# Nanobody edits at a helical face of a tail fiber assembly protein

A methionine on one helix of the target, a tail fiber assembly protein, touches both CDR1 and CDR3 of the starting nanobody. It belongs to a hydrophobic patch bordered by polar and charged loop residues. The structures are models, and every verdict on binding is a prediction drawn from them, with nothing measured.

Target sequence: MQYFQDSNGGRFWALDDDVIVRETPAGLEFFDPAGGQHETIPKTLVRVDSLPEPKPAVPQVVSRFQGREAMWQTEYKDRSLFEASEAIIRDSNTPAMYRRAWDELQEFKRDSEMLIAITNMLELTDEDLDKLFILAASIKV

Starting nanobody: QVQLVESGGGLVQAEGSLRLSCLVSGDSASLLSMGWYRQAPGKQREFVARIIFDDSTKYADSVRGRFTISKDNSKKTLYLQMGSLQPEDTAVYYCRLVFFGEYWGQGTQVTVSS

Backbone model:
Amino acid sequence: MQYFQDSNGGRFWALDDDVIVRETPAGLEFFDPAGGQHETIPKTLVRVDSLPEPKPAVPQVVSRFQGREAMWQTEYKDRSLFEASEAIIRDSNTPAMYRRAWDELQEFKRDSEMLIAITNMLELTDEDLDKLFILAASIKV
Amino acid sequence: QVQLVESGGGLVQAEGSLRLSCLVSGDSASLLSMGWYRQAPGKQREFVARIIFDDSTKYADSVRGRFTISKDNSKKTLYLQMGSLQPEDTAVYYCRLVFFGEYWGQGTQVTVSS
Repeated sequence: MQYFQDSNGGRFWALDDDVIVRETPAGLEFFDPAGGQHETIPKTLVRVDSLPEPKPAVPQVVSRFQGREAMWQTEYKDRSLFEASEAIIRDSNTPAMYRRAWDELQEFKRDSEMLIAITNMLELTDEDLDKLFILAASIKV
Repeated sequence: QVQLVESGGGLVQAEGSLRLSCLVSGDSASLLSMGWYRQAPGKQREFVARIIFDDSTKYADSVRGRFTISKDNSKKTLYLQMGSLQPEDTAVYYCRLVFFGEYWGQGTQVTVSS
């Protein structure tokens, strides 16, 4: 297989090894072995070594261990995300129910009120949370 | 019940200064994530400044260098020191607290005359 990506970070293409690729001043042109041009293939493609891995669905629930370990492994300024979250949870005015939930629940849910509140106070983005839950789901012991 | 009460607004000449205060009262809440927003007549409420649990701050570009946000945890009070005030700073200023919920004050009027 020959692999390409549109030059503006766009769509990926996979072409058979027998496709003839010619460089022209207008970009790449693609031909079948018999000489017919594949006119629907964009000239803006650039050769790449491989296709990207399929993006997994973002997990919404992980184990307590996975979630907390992913937070330990995630940087937040000059400390781990876990340590930053602990500062909020251990604040003397934090509602005791949320502190007990943090300490005792066996699941780490993205849509829980506790986690939403903590991550909002830390100003995490949806992208940050996506990365966190993807990392958490990959953690095995 | 958590309540936020702003004070310190008023009428001031251009290039003048004001210090706004926001007292957090009611049940136990900590000043872990707080900010100031403002709304001028006919405009949408806009971000001014915020301070979070590690005391890091952010400012809107329009006020950077002129306004300073700070807090006093022992007094449960958020401050906005406003300097070099201009007529375009005229607005109702609102205090916001995020602490396992979102709370807003009723606002304080700041009017800057030329």

Numbering is sequential along each chain, not by an antibody scheme. All edits are to the binder. Each design is built on and compared with the running best, initially the starting nanobody.

## The edges of the helical patch

Design 1, p.Ser28Leu + p.Val98Thr, ranks far lower and is dropped. Beforehand, binder Ser28 in CDR1 only grazes target Asn93, and Val98 in CDR3 only grazes target Met121. The variant has no reliable modeled placement. The edits put a hydrophobic group near a polar loop and a hydroxyl near a methionine, but such light contacts do not explain so large a fall.

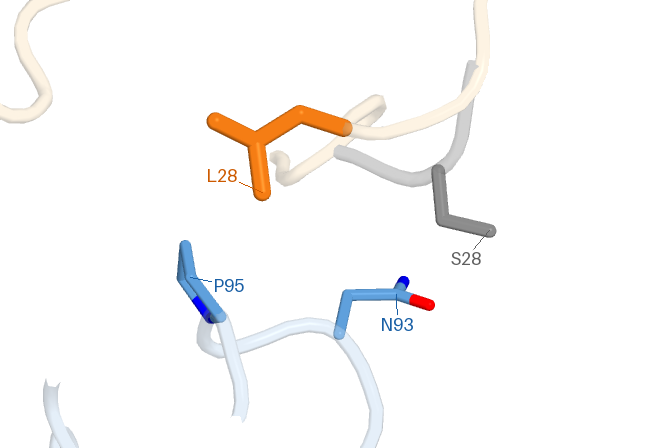
The p.Ser28Leu edit near target Asn93 and Pro95, with the old side chain gray, the new one orange and target residues blue, as in all close-ups. Each close-up shows one of several predicted models, with close polar atoms joined by dashes; the text follows the consensus of the predictions, so the two can differ.

Design 2, p.Ala29Pro + p.Ser56Thr, is expected to hurt binding and is not kept. In CDR1, Ala29 makes a backbone hydrogen bond to target Asn93, whereas Pro29 merely brushes Asp91 and Asn93. Binder Ser28 gains a backbone bond to Asn93, but Ser30 loses its bonds to both target residues and Leu32 leaves Asp91. Proline's rigid backbone may shift the loop. In CDR2, Thr56 rests against target Lys77 without the hydrogen bond that serine made, so either edit could contribute.

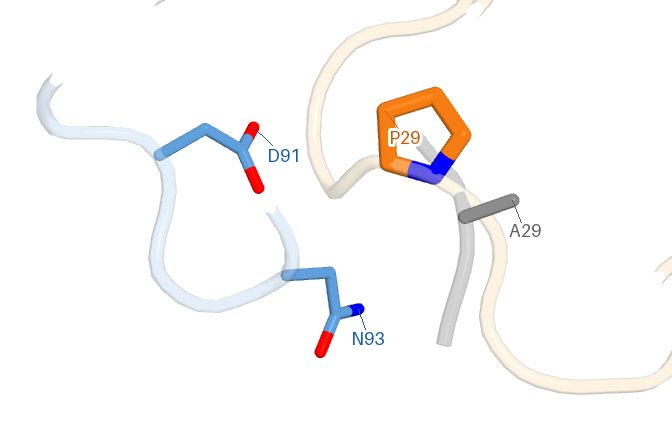
The p.Ala29Pro edit beside target Asp91 and Asn93.

## The hydrophobic pocket and its flanks

Design 3 combines p.Lys58His + p.Phe100Gln and scores far below the running best. Binder Lys58 in CDR2 has no persistent target contact. Phe100 in CDR3, however, sits in a pocket formed by target Ile88, Thr94, Pro95, Tyr98, Ala117 and Met121. The variant cannot be placed with confidence. A polar amide in this largely nonpolar pocket is the likelier cause, though the edits are not separated.

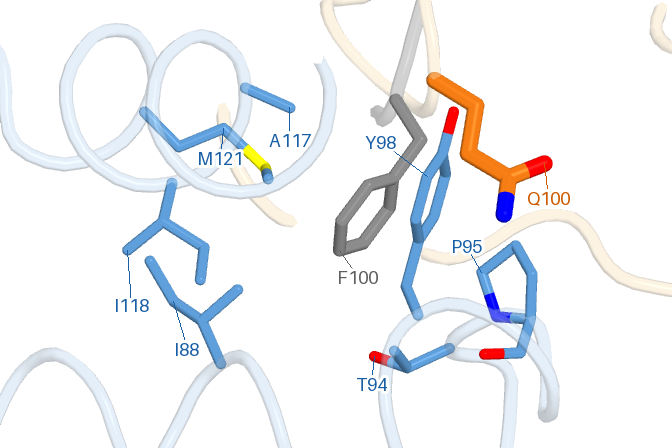
The p.Phe100Gln edit among target Ile88, Pro95, Tyr98, Ala117 and Met121.

Design 4, p.Ser30Asn + p.Phe53Leu + p.Asp54Ser, is predicted to diminish binding sharply. In the running best, Ser30 hydrogen-bonds to target Asp91 and Asn93. In CDR2, Phe53 lies against target Tyr76, Ala84, Ala87 and Leu122, and Asp54 forms a salt bridge with Lys77. The edits lengthen a polar side chain, remove a ring and delete a charge all at once, and no dependable complex emerges.

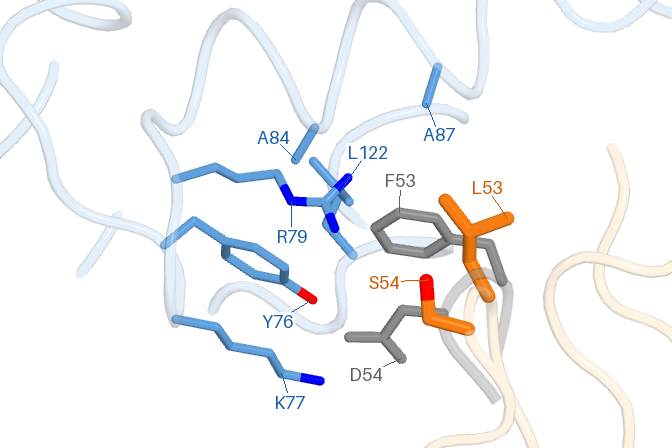
The p.Phe53Leu and p.Asp54Ser edits near target Tyr76, Lys77, Ala84, Ala87 and Leu122.

Design 5, p.Ser30Asp + p.Val98Asn + p.Phe100Leu, also ranks much lower. Its orientation on the target is uncertain, but each edit has a plausible cost. Asp30 brings a negative charge to where serine bonded with target Asp91, Asn98 is polar beside target Met121, and Leu100 offers the pocket less surface than phenylalanine.

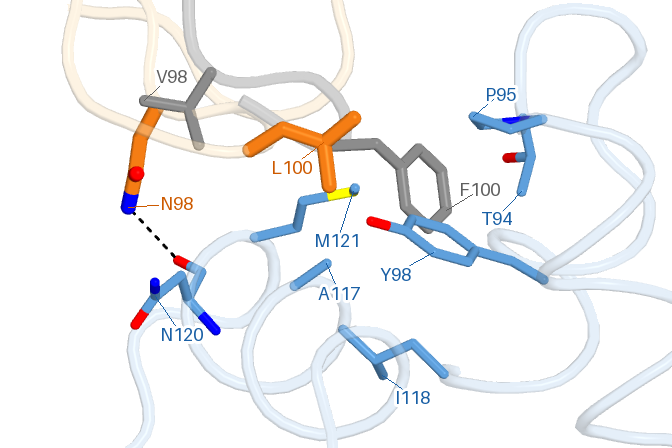
The p.Phe100Leu and p.Val98Asn edits near target Pro95, Tyr98, Ala117 and Met121.

Design 6, p.Leu32Ser + p.Phe99Leu, is predicted to be very harmful. Binder Leu32 in CDR1 spans target Ile88, Asp91 and Met121, while Phe99 in CDR3 leans on target Asn93. Both replacements are smaller, and the model finds no convincing fit. Lost packing is a reasonable inference, although it cannot be assigned to one position.

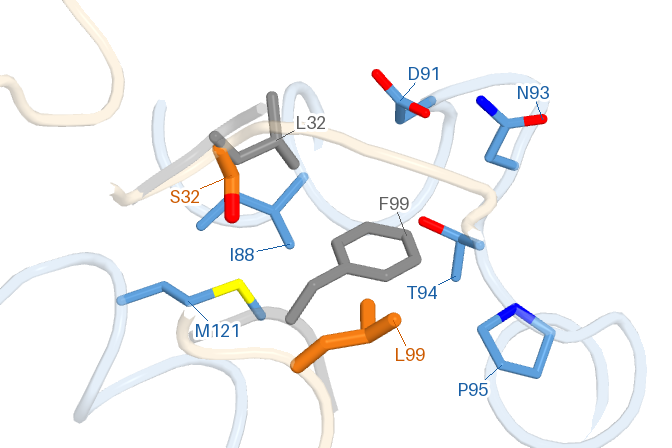
The p.Phe99Leu and p.Leu32Ser edits near target Ile88, Asp91, Asn93 and Met121.

With p.Phe99Leu + p.Phe100Met, design 7 scores far below the running best. The pair removes the ring against target Asn93 and the ring in the pocket, leaving the binder's position unresolved. Both new residues are hydrophobic, which suggests that size or flat shape also matters on this stretch of CDR3.

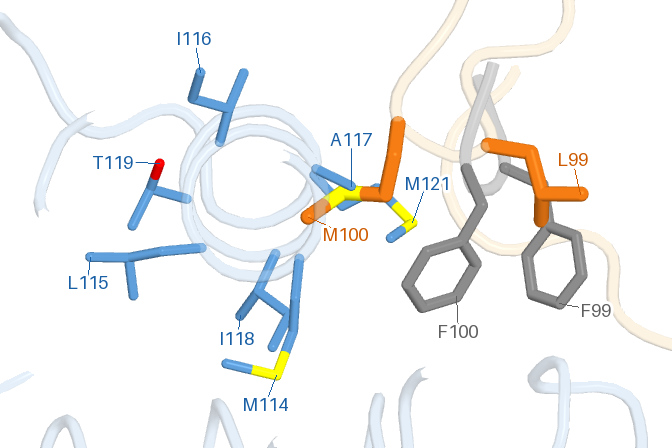
The p.Phe100Met and p.Phe99Leu edits near target Met114, Ala117, Ile118 and Met121.

## The CDR2 contact surface

Design 8 carries only p.Asp54Ser, which is expected to hurt greatly. Aspartate pairs with target Lys77, and neutral serine cannot supply that charge attraction. The variant lacks a trustworthy bound arrangement, so the salt bridge probably helps anchor CDR2. This edit alone could account for the result of design 4.

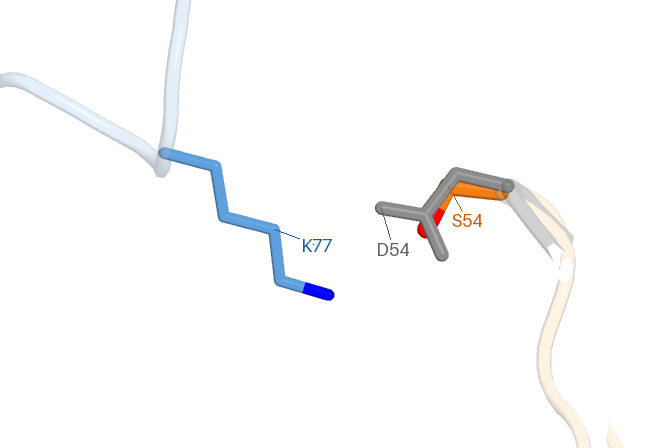
The p.Asp54Ser edit beside target Lys77.

Design 9, p.Ser33Arg + p.Phe53Ile + p.Phe100Val, ranks far lower. Binder Ser33 in CDR1 lies against target Met121, where a long, charged arginine may be hard to accommodate. The other edits put smaller, branched side chains in place of the rings at target Leu122 and in the pocket. No reliable complex is obtained, and the three effects cannot be disentangled.

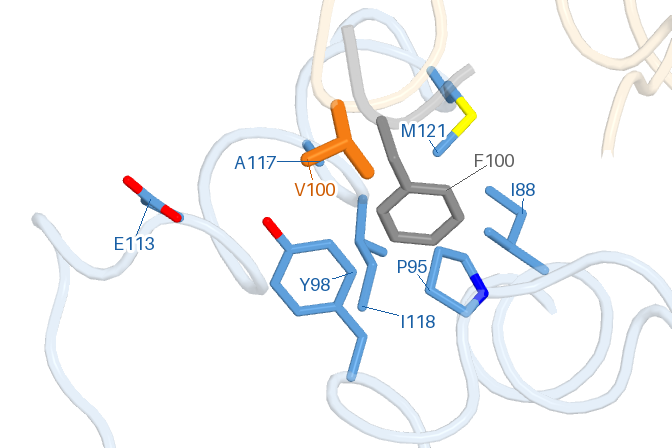
The p.Phe100Val edit among target Ile88, Pro95, Tyr98, Ala117 and Met121.

## CDR3 and CDR1 around target Asp91 to Pro95

Design 10, p.Phe100Trp, is predicted to boost binding and becomes the running best. Tryptophan keeps all of phenylalanine's pocket contacts and also reaches target Ile89, Met114 and Ile118. It adds a hydrogen bond to target Thr94, presumably through its ring NH. The pocket appears to have room that phenylalanine leaves unused, consistent with the poor ranking of the designs carrying smaller residues here.

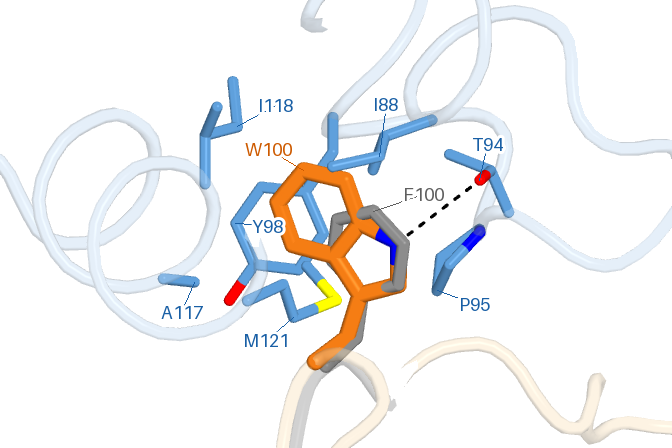
The p.Phe100Trp edit among target Ile88, Thr94, Pro95, Tyr98, Ile118 and Met121.

Design 11 makes the single edit p.Phe99Leu and scores far below the new running best. With Trp100 beside it, Phe99 covers target Asp91, Asn93 and Thr94, whereas the leucine variant has no credible placement. A flat ring may lie along this polar loop better than a branched side chain can. The same edit may have contributed to the results of designs 6 and 7.

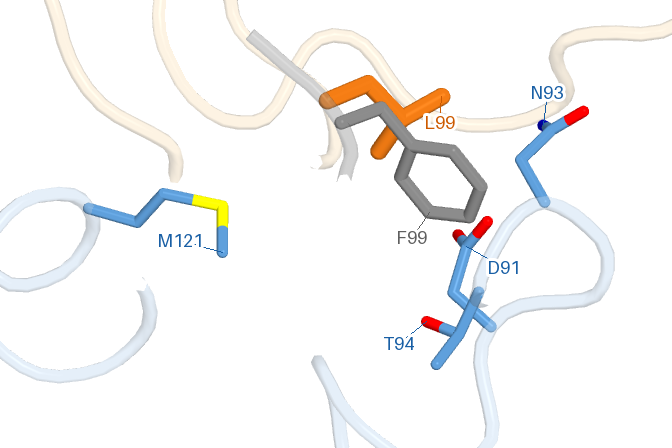
The p.Phe99Leu edit near target Asp91, Asn93, Thr94 and Met121.

In design 12, p.Ser30Phe is predicted to diminish binding markedly. The ring settles against target Ala87 and Asp91 but cannot replace serine's hydrogen bonds to Asp91 and Asn93. Binder Ala29 also loses its backbone bond to Asn93, and Leu32 loses contact with Asp91. Elsewhere, binder Ser33 bonds to target Glu123, binder Gln39 bonds to the backbone of target Pro25, and binder Phe47 meets target Asn8. These gains apparently fail to offset the broken CDR1 network.

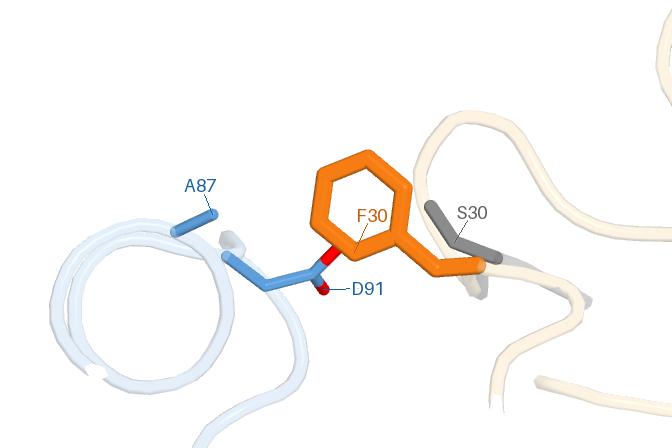
The p.Ser30Phe edit beside target Ala87 and Asp91.

Design 13, p.Leu32Tyr + p.Arg96Thr + p.Phe99Gln, is expected to hurt substantially. Before the edits, Leu32 contacts target Ile88 and Asp91, Phe99 covers the Asn93 loop, and Arg96 in CDR3 skims target Asn8, Pro42 and Thr44. Afterward the binding geometry is uncertain. Tyrosine may crowd position 32, and the ring at 99 is again missing, but neither explanation is isolated.

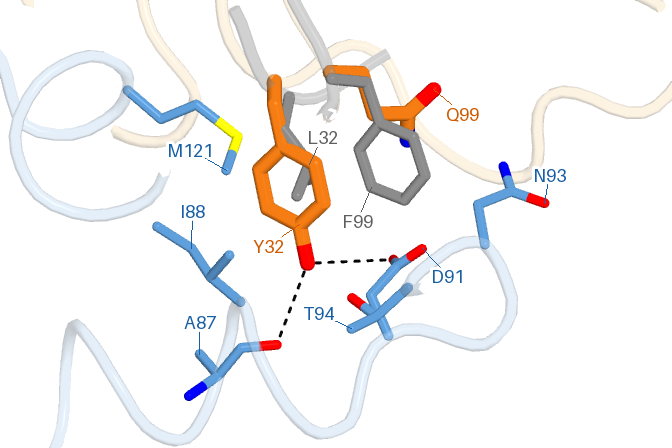
The p.Leu32Tyr and p.Phe99Gln edits near target Ile88, Asp91, Asn93 and Thr94.

## Around target Met121 and Glu123

Design 14, p.Ser28Asn + p.Ser33Ala + p.Ile52Leu, ranks higher, and all three edits are carried forward. Asn28 grazes target Asn93 much as serine did. Ala33 sits against target Met121, which Ser33 only brushes in design 10. In CDR2, Leu52 trades isoleucine's faint contacts with target Tyr76, Lys77, Met121 and Glu123 for firmer packing on Glu123. Binder Phe53 gains contact with target Ala87, while Asp54 loses packing against Lys77. A closer nonpolar fit may explain the gain, but no edit can claim it alone.

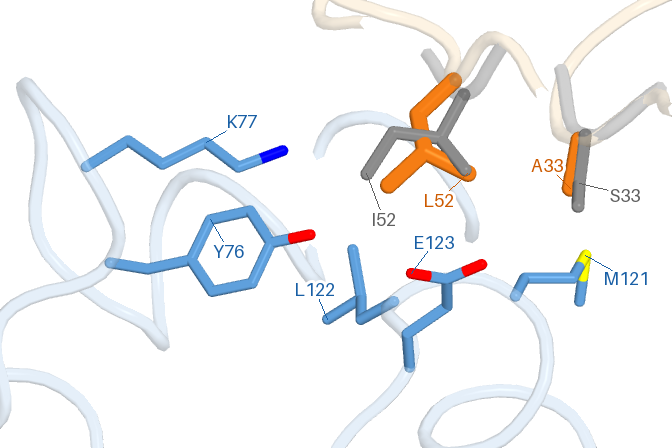
The p.Ile52Leu and p.Ser33Ala edits near target Tyr76, Lys77, Met121, Leu122 and Glu123.

Design 15, p.Ala29Val + p.Leu32Ile, is predicted to be helpful and takes over as the running best. Val29 preserves the backbone hydrogen bond to target Asn93. Ile32 contacts target Ile88 and Met121, where leucine contacted Ile88 and Asp91, although binder Phe53 loses its contact with target Tyr76. Exchanging a charged neighbor for a nonpolar one should suit a hydrocarbon side chain, but the benefit belongs to the pair of edits.

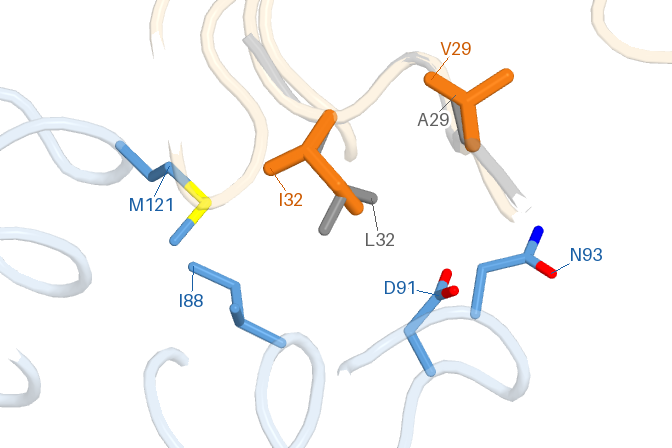
The p.Leu32Ile and p.Ala29Val edits near target Ile88, Asp91, Asn93 and Met121.

Design 16, p.Ala33Gly, scores below the running best. Ala33 touches target Met121 only lightly in design 15, and glycine makes no lasting target contact. Losing the methyl group may leave a small gap or make the CDR1 backbone more flexible.

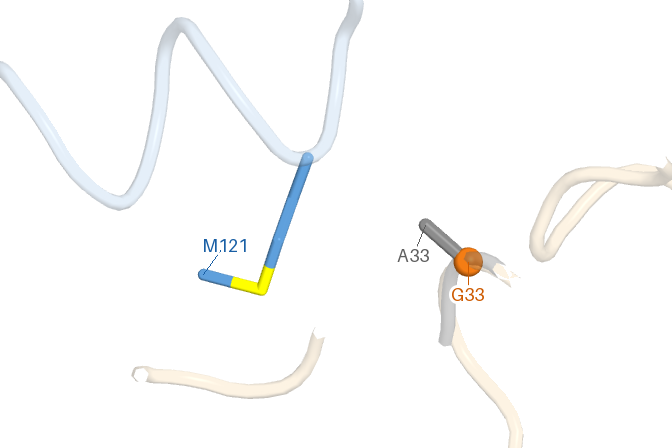
The p.Ala33Gly edit beside target Met121.

## The polar rim

Design 17, p.Ser30His + p.Ser56Trp, is predicted to be strongly harmful. Binder Ser30 bonds to target Asp91 and Asn93, and Ser56 both bonds to and lies against target Lys77. With rings replacing both hydroxyls, the model cannot seat the binder confidently. Histidine and tryptophan can form hydrogen bonds, but their bulk probably prevents the short-range geometry that serine offers.

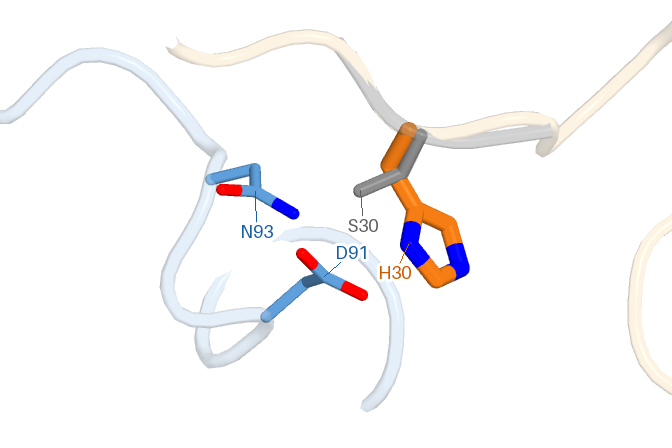
The p.Ser30His edit beside target Asp91 and Asn93.

Design 18, p.Arg50His + p.Leu52Lys + p.Gly101Pro, ranks far lower. In CDR2, Arg50 forms a salt bridge with target Glu123 despite the nearby positive charge of target Lys77, and Leu52 also rests on Glu123. Gly101 in CDR3 just reaches target Glu39. The variant yields no dependable complex. Shorter, mostly neutral histidine may forfeit the bridge, lysine may repel Lys77, and proline may strain the backbone next to Trp100.

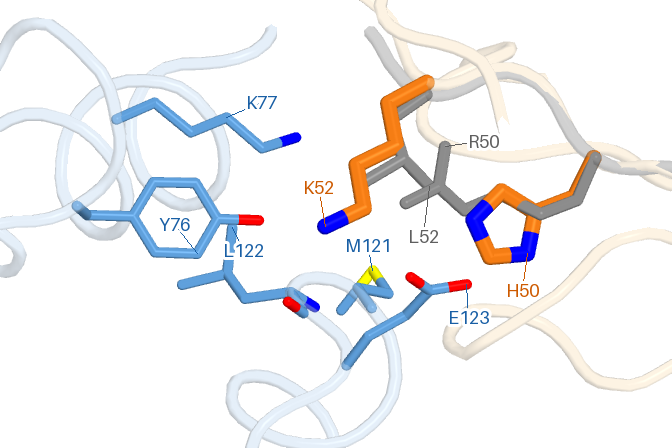
The p.Leu52Lys and p.Arg50His edits near target Tyr76, Lys77, Met121 and Glu123.

## The assembled interface

The best design overall is design 15, which carries p.Ser28Asn + p.Ala29Val + p.Leu32Ile + p.Ser33Ala + p.Ile52Leu + p.Phe100Trp. It ranks far above the starting nanobody, and its interface is predicted with confidence.

Final nanobody: QVQLVESGGGLVQAEGSLRLSCLVSGDNVSLIAMGWYRQAPGKQREFVARILFDDSTKYADSVRGRFTISKDNSKKTLYLQMGSLQPEDTAVYYCRLVFWGEYWGQGTQVTVSS

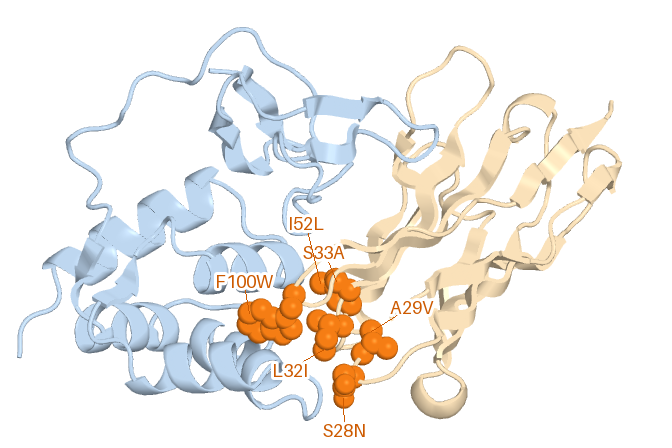
The final complex, with the target pale blue, the binder pale orange and side chains that differ from the start as orange spheres.

Beyond the edited positions, binder Glu102 hydrogen-bonds to the backbone of target Glu39 and Lys43. Framework residues Tyr37, Arg45 and Trp104 together contact target Ala26, Lys43 and Thr44. No design tests these contacts.

The predictions favor a large aromatic at binder position 100, with tryptophan filling the pocket between target Ile88, Tyr98 and Met121 and bonding to Thr94. They also favor phenylalanine at 99 against target Asn93, a negative charge at 54 facing Lys77, and a small hydroxyl at 30 for Asp91 and Asn93. Single edits support each of these preferences, as well as alanine over glycine at 33.

With support only from combined edits, the predictions favor aliphatic side chains at binder positions 29, 32, 52 and 98. On the same footing, they favor keeping Arg50 for target Glu123, Phe53 for target Leu122 and its neighbors, and Ser56 for target Lys77. The changes to avoid in these models are shrinking the CDR3 aromatics, removing the CDR2 salt bridges, putting bulky rings in place of the hydrogen-bonding serines, and introducing proline at 29 or 101.